Designing a nanobody against a Nostocales peptidase S1 domain

A phenylalanine, set in a loop amid lysines, an arginine and a glutamate, marks this site on a peptidase S1 domain-containing protein from Nostocales.

The target sequence is: MTTLLESSVVRIYSNSGKVVGAGFLVSQQYILTCAHVVADALGIARNTAEMPDAKLRLDFPLLAAKEFFTAQVVFWRPVNPDELAEDIAGLKLESSPPDAAQPAKLVLK

The starting nanobody is: QVQLQESGGGLVQPGGSLRLSCAASGSIISKLEVGWYRQPPGKQREWVATIDADGDVDYADSVKGRFAISRDNAKNTVYLQMNDLKPEDTAVYYCNAFDQDQDSWGQGTQVTVSS

Computed backbone of the complex, before any changes:
Amino acid sequence: MTTLLESSVVRIYSNSGKVVGAGFLVSQQYILTCAHVVADALGIARNTAEMPDAKLRLDFPLLAAKEFFTAQVVFWRPVNPDELAEDIAGLKLESSPPDAAQPAKLVLK
Amino acid sequence: QVQLQESGGGLVQPGGSLRLSCAASGSIISKLEVGWYRQPPGKQREWVATIDADGDVDYADSVKGRFAISRDNAKNTVYLQMNDLKPEDTAVYYCNAFDQDQDSWGQGTQVTVSS
């Protein structure tokens, strides 16, 4: 019953415990999400230009809800009105994802 | 960074009750999401309950209706009230919080439900 999409989806949390957005596992340790989701999780301005040096908490809700993982921001393209393809962040997990997690395949155009 | 200390575990008969405490220091726990997790013998740790900074609570299906998580902000402490305990609730219970980029766990407290 679990599809490839369901096994790659993560929820991204703030420290207060609120879900601020979603992301996808795109390889064994890397997650892609929106930069504004990371900004909201960290409580920083969405147009923050410098890549955050902070960690985020996430889970794979369709595999094991509330079993948390931490990840570090490693790619940062914040909202930029002058560039159409911005608002992207990449996260690197500090530990292996669940055994059942399967990376999504993304088509970037 | 927050430090967590669990207490309140013990041996109890099926159908009995226990209240676990998670005392925190080094941070204000009411600003954080706090969770209870348990590790049954020979099994992986599993989520039990969470309380977020707004006081919203959530439970694993296996404990819903029997367990209640709560917070006392004046004591900087989170509680897990466990009612109608069953042998399958036997586990080491841990509390957890994420604070200042750090995932903090307590040392655990043993709960044993046996006749």

Every structure and binding outcome here is computed rather than measured. Numbering runs sequentially along each chain, not by an antibody scheme. Edited residues always belong to the binder, and the residues they touch belong to the target.

Is weaker binding predicted for Asp52 to Tyr and Ala53 to Leu in CDR2, with Gln100 to Ile in CDR3? Asp52 touches Gly17 and pairs with Lys18, Ala53 shares a backbone hydrogen bond with Ser16, and Gln100 grazes Asn15. No, predicted binding improves, and this becomes the current lead. In a shifted pose, Tyr52 hydrogen-bonds to Lys66, Leu53 has no steady partner, and Ile100 nestles against Lys55, Leu56, Arg57 and Thr70. Binder Arg45 and Asp58 gain salt bridges to target Glu67 and Lys66. The new nonpolar packing may help, though no edit is isolated.

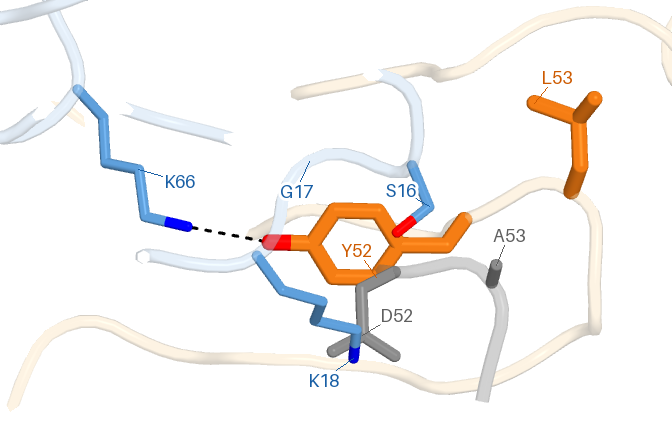
Asp52 to Tyr and Ala53 to Leu appear near Ser16, Gly17, Lys18 and Lys66, with old side chains gray, new ones orange and target residues blue. In every panel, a dashed line is a polar contact in that particular model; the text follows the consensus of the predictions, so the two can differ.

How would the current lead fare with Glu33 to Trp in CDR1, Ile100 to Glu and Asp101 to Gln? Glu33 pairs with Arg57, Ile100 covers the Lys55 to Arg57 strand, and Asp101 pairs with Lys55. The prediction is worse. Trp33 reaches Tyr13, Gly17, Arg57 and Phe68, and Glu100 hydrogen-bonds to Asn15, but the pose moves and bonds to target Lys66 and Glu67 are lost, which may outweigh the gains.

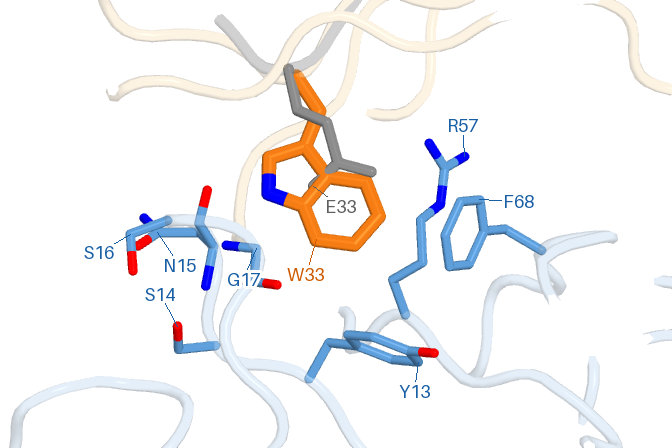
Glu33 to Trp is shown near target Tyr13, Arg57 and Phe68, with the old binder overlaid on the new pose.

Is Phe98 to Leu with Ile100 to Ser an improvement? Phe98, in CDR3, rests on Arg57 and Phe68, while Ile100 lies along the strand. No, it is predicted to be a large step backward. No reliable pose emerges, though shrinking both side chains plausibly removes too much packing surface.

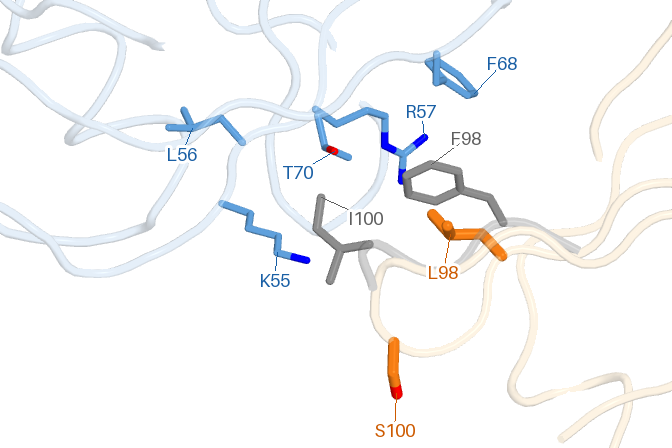
Phe98 to Leu and Ile100 to Ser are overlaid on the earlier pose near target Lys55, Arg57 and Phe68.

What happens to modelled affinity with Glu33 to Trp and Ile100 to Ala, replacing the salt bridge to Arg57 and the side chain covering the strand? Predicted affinity falls steeply. Trp33 makes broad contact, but Ala100 offers only a backbone hydrogen bond to Lys55, and the pose again shifts at the expense of bonds to target Lys66 and Glu67. Either the added bulk or the missing isoleucine could be responsible.

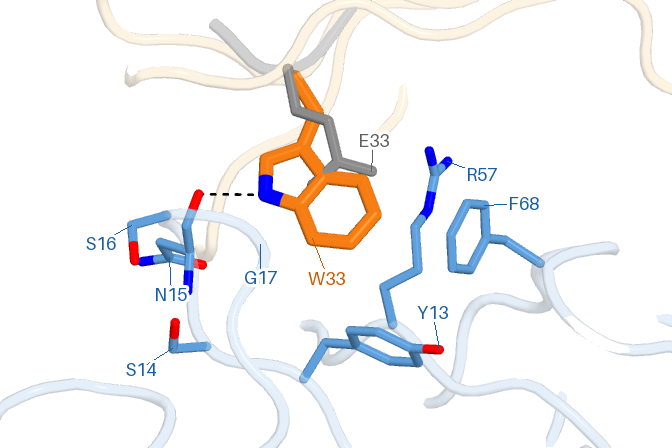
Glu33 to Trp appears near target Tyr13, Asn15 and Phe68, with the old binder overlaid on the new pose.

Would you keep Ile100 to Pro with Asp101 to Tyr, where both old residues engage Lys55, by packing and by charge? Drop it, as modelled binding suffers badly. The binder cannot be placed with confidence, and one possibility is that proline distorts CDR3.

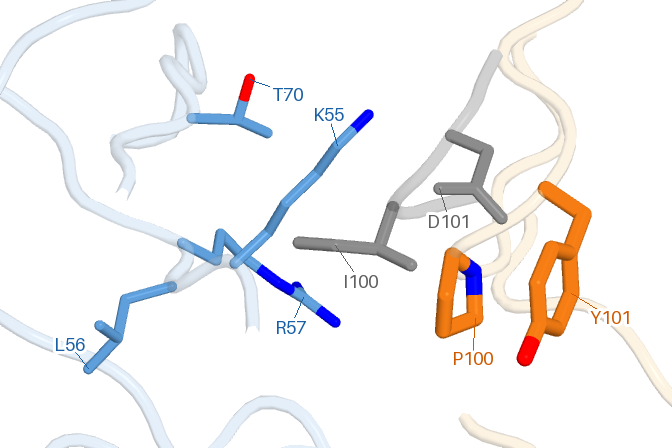
Ile100 to Pro and Asp101 to Tyr are overlaid on the earlier pose near target Lys55, Leu56, Arg57 and Thr70.

Is Tyr52 to Phe with Phe98 to Asn expected to hurt binding? Tyr52 touches Gly17 and bonds to Lys66, and Phe98 leans on Arg57 and Phe68. Yes, the predicted loss is large. Without a dependable pose, contacts cannot explain it, although the missing ring at 98 is a reasonable suspect.

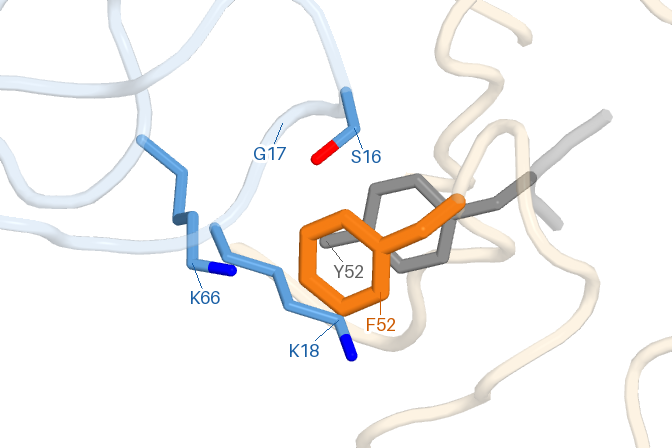
Tyr52 to Phe is shown beside target Gly17, Lys18 and Lys66.

Is weaker binding predicted for Asp58 to Phe, Phe98 to Leu and Asp101 to Arg? The aspartates pair with Lys66 and Lys55 respectively, and Phe98 meets Arg57 and Phe68. Yes, much weaker binding is expected, with no trustworthy pose. Removing acids and adding arginine probably suits this basic surface poorly, and the ring at 98 is also gone.

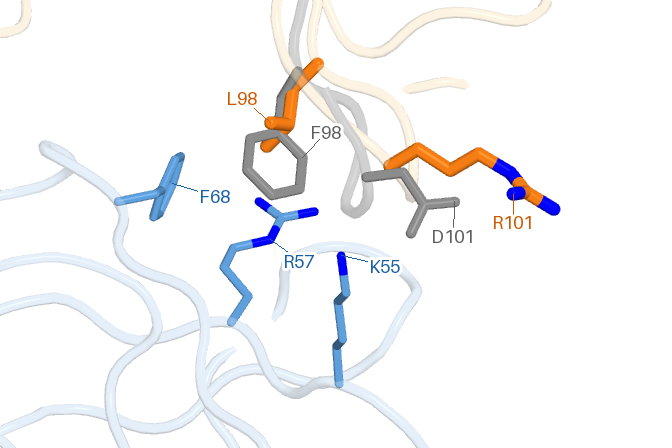
Phe98 to Leu and Asp101 to Arg are overlaid on the earlier pose near target Lys55, Arg57 and Phe68.

Were the binder to carry Tyr52 to Thr and Phe98 to Trp, changing the rings that meet Lys66 and Phe68, how would it fare? Far worse than the current lead, by prediction. The pose is uncertain, so it is only a guess that threonine is too short or tryptophan too bulky.

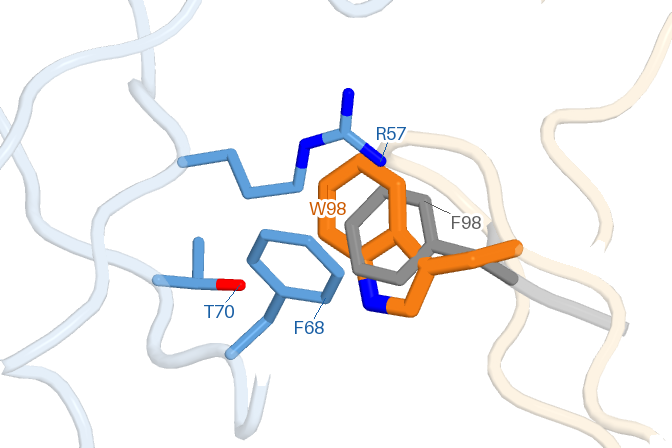
Phe98 to Trp is shown beside target Arg57, Phe68 and Thr70.

Does Glu33 to Trp with Asp103 to Asn improve on the current lead? Glu33 pairs with Arg57, while Asp103, in CDR3, has no steady contact. Yes, an improvement is predicted, and both edits carry forward. Trp33 spreads over Tyr13, Asn15, Gly17, Arg57 and Phe68 and bonds to the Asn15 backbone, while Asn103 just brushes Phe68. The broad indole likely suits this partly aromatic patch, which suggests that the earlier Trp33 designs suffer from losing Ile100, though Asn103 may also help here.

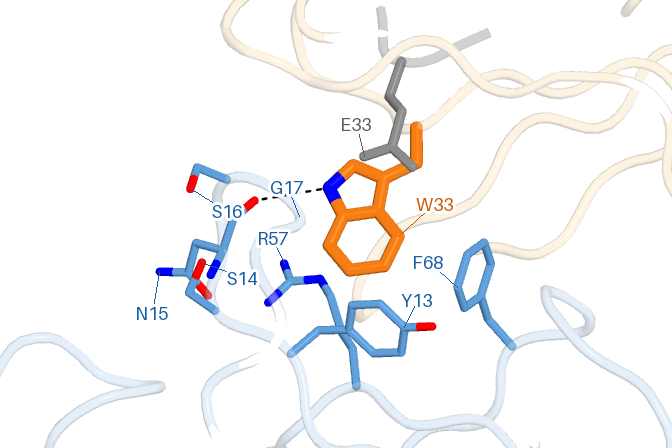
Glu33 to Trp is shown among target Tyr13, Asn15, Gly17, Arg57 and Phe68.

What do Phe98 to Tyr and Ile100 to Leu do to predicted affinity? Phe98 now contacts Arg57 and Phe68 through Thr70, and Ile100 spans Lys55 through Arg57. Computed affinity rises, making this the current lead. Tyr98 keeps most of the ring packing and hydrogen-bonds to Thr70 and the Phe69 backbone, while Leu100 lies against Lys55 and Arg57. Binder Asn103 bonds to the target's Phe68 backbone, and binder Trp105 meets target Glu67. The hydroxyl plausibly anchors the ring, although leucine may share the credit.

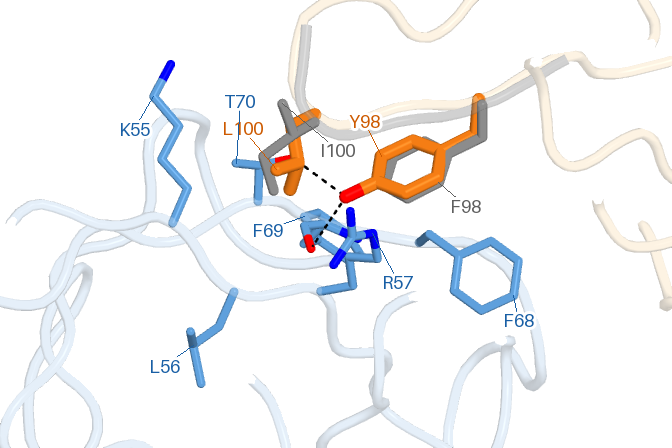
Phe98 to Tyr and Ile100 to Leu appear near target Lys55, Arg57, Phe68, Phe69 and Thr70.

Would you keep or drop Tyr52 to Leu with Leu53 to Gln? Tyr52 contacts Gly17 and Lys66, and Leu53 skims Asn15. Either way, predicted binding hardly shifts, and the current lead stays. Leu52 only grazes Ser16 and Gly17, while Gln53 bonds to the Asn15 backbone. The tyrosine's bond to Lys66 may be dispensable, or the new bond may compensate.

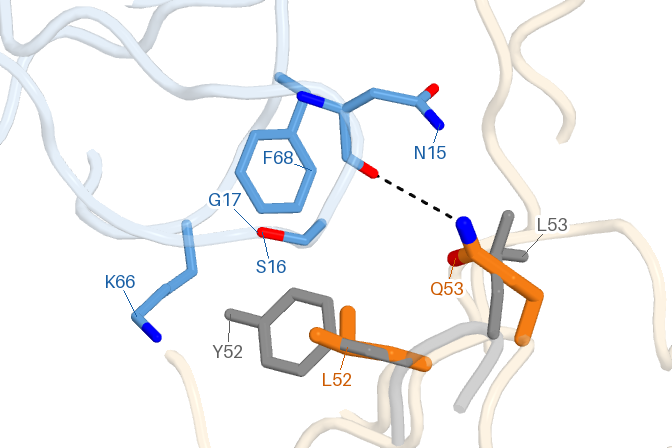
Tyr52 to Leu and Leu53 to Gln appear near target Asn15, Ser16, Gly17 and Lys66.

Before ordering Tyr52 to Asp with Leu100 to Pro, should you expect harm? Tyr52 bonds to Lys66, and Leu100 rests on Lys55 and Arg57. Yes, modelled binding suffers greatly. Asp52 regains its salt bridge with Lys18, but Pro100 scarcely reaches Asn15 and Lys55. The restored charge pair apparently cannot make up for the lost packing.

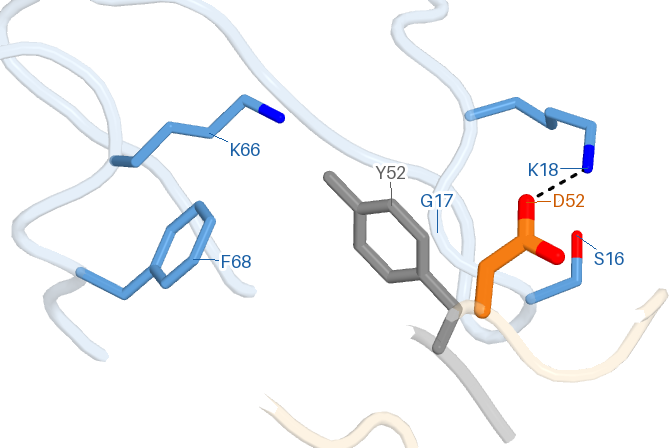
Tyr52 to Asp is shown beside target Gly17, Lys18 and Lys66.

Is a design with Asp99 to Glu and Asp101 to Glu predicted to bind less well than the current lead? Asp99 lightly touches Thr70, and Asp101 pairs with Lys55. Yes, far weaker binding is predicted. Charge is unchanged and no reliable pose results, so the contacts leave this unexplained.

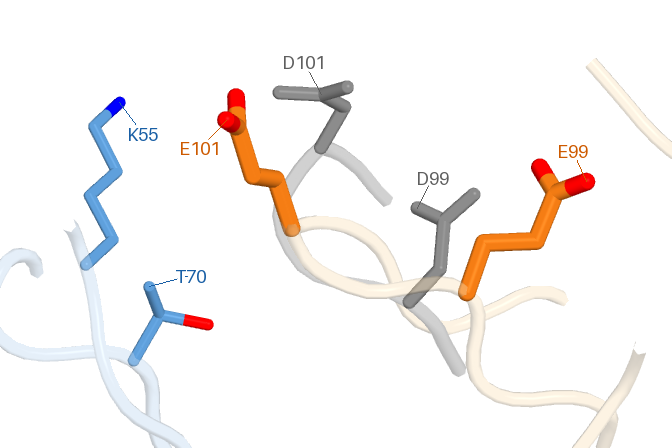
Asp99 to Glu and Asp101 to Glu appear near target Lys55 and Thr70.

How would a design with Leu53 to Thr, Tyr98 to Asn and Leu100 to Ser fare? Leu53 brushes Asn15, Tyr98 engages Arg57 and Phe68 through Thr70, and Leu100 covers Lys55 and Arg57. It is predicted to do worse. Asn98 hydrogen-bonds to Arg57, while Thr53 and Ser100 make only glancing contact. Small polar groups seem a poor substitute for the CDR3 packing.

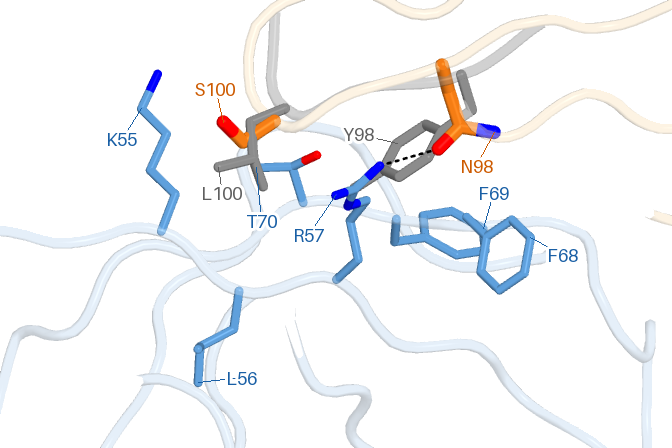
Tyr98 to Asn and Leu100 to Ser appear near target Lys55, Arg57, Phe68 and Thr70.

Is Leu100 to Trp with Asn103 to Ile a step forward? Leu100 sits against Lys55 and Arg57, and Asn103 bonds to the Phe68 backbone. No, the prediction is a long step back, with no dependable pose. Tryptophan may crowd the strand, and isoleucine's side chain cannot hydrogen-bond.

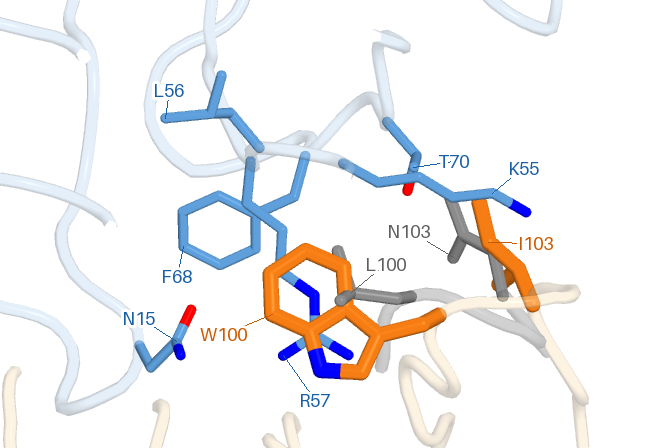
Leu100 to Trp and Asn103 to Ile appear near target Lys55, Arg57 and Phe68.

Where does computed affinity go with Tyr52 to Pro and Tyr98 to Trp? The first tyrosine bonds to Lys66, the second to Phe69 and Thr70. Predicted affinity drops sharply. Pro52 hardly reaches Ser16 and Gly17, and Trp98 retains packing but loses the hydrogen bonds. Binder Asn103 loses its bond to target Phe68, and binder Trp105 its contact with target Glu67, perhaps because the larger ring changes how CDR3 sits.

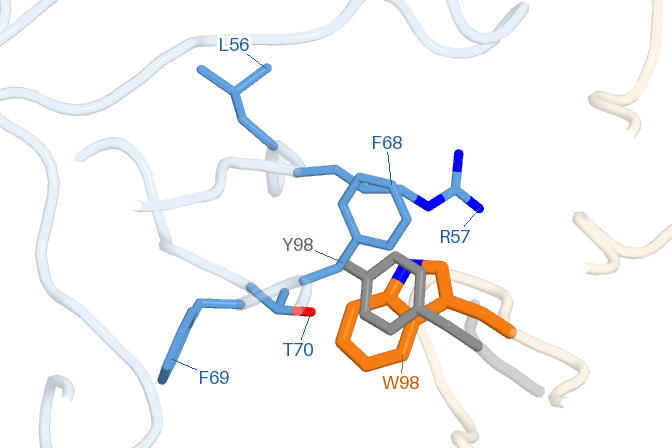
Tyr98 to Trp is shown beside target Arg57, Phe68, Phe69 and Thr70.

Is Asp99 to Ser with Asp101 to Ser worth keeping, given that Asp99 grazes Thr70 and Asp101 pairs with Lys55? Either choice serves, since computed binding is about level, and the current lead stays. Ser99 still grazes Thr70, and Ser101 has no steady partner, so that salt bridge appears to contribute little.

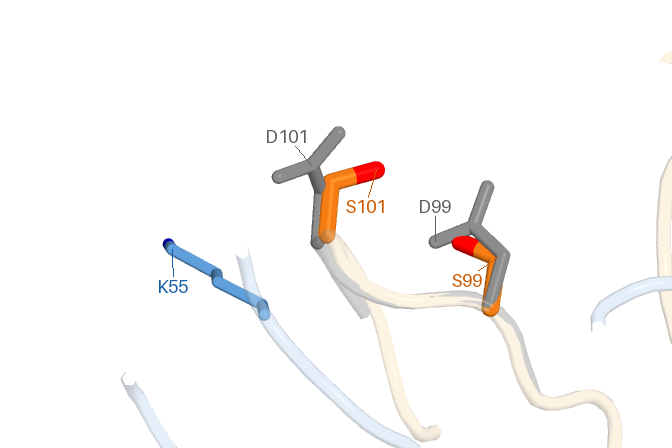
Asp99 to Ser and Asp101 to Ser appear near target Lys55.

The best design overall carries Glu33 to Trp, Asp52 to Tyr, Ala53 to Leu, Phe98 to Tyr, Gln100 to Leu and Asp103 to Asn. It has a confidently modelled interface and is predicted to bind far better than the starting nanobody.

Its sequence is: QVQLQESGGGLVQPGGSLRLSCAASGSIISKLWVGWYRQPPGKQREWVATIYLDGDVDYADSVKGRFAISRDNAKNTVYLQMNDLKPEDTAVYYCNAYDLDQNSWGQGTQVTVSS

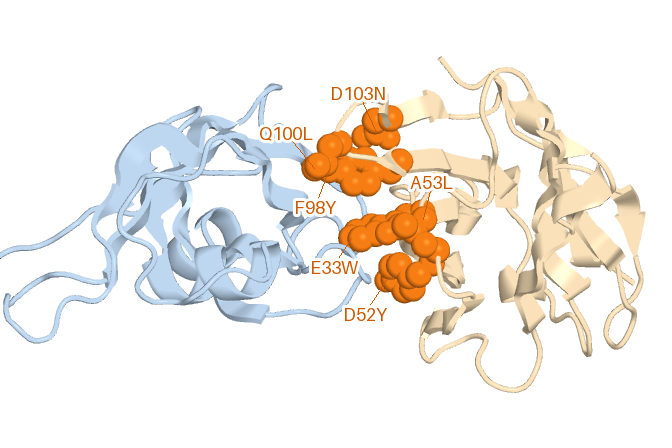
The whole final complex shows the target in pale blue and the binder in pale orange, with side chains that differ from the start as orange spheres.

The predictions favor a binder that packs around target Arg57 and Phe68, using tyrosine or phenylalanine at 98, leucine or isoleucine at 100 and, alongside these, tryptophan at 33. Asparagine at 103 adds a bond to the target's backbone. Around this core, binder Tyr37, Trp47, Tyr52 and Asp58 meet target Lys66, binder Arg45 and Trp105 meet target Glu67, and binder Asp56 pairs with target Lys18. There is some latitude, since leucine at 52 with glutamine at 53 is tolerated, as are serines at 99 and 101.

The predictions disfavor designs with leucine, asparagine or tryptophan at 98, with a small, charged or very bulky residue or proline at 100, or with glutamates at both 99 and 101. These edits all come in combinations, so the individual blame is inferred, but the recurring pattern favors a single aromatic ring at 98 and a medium, branched hydrocarbon at 100.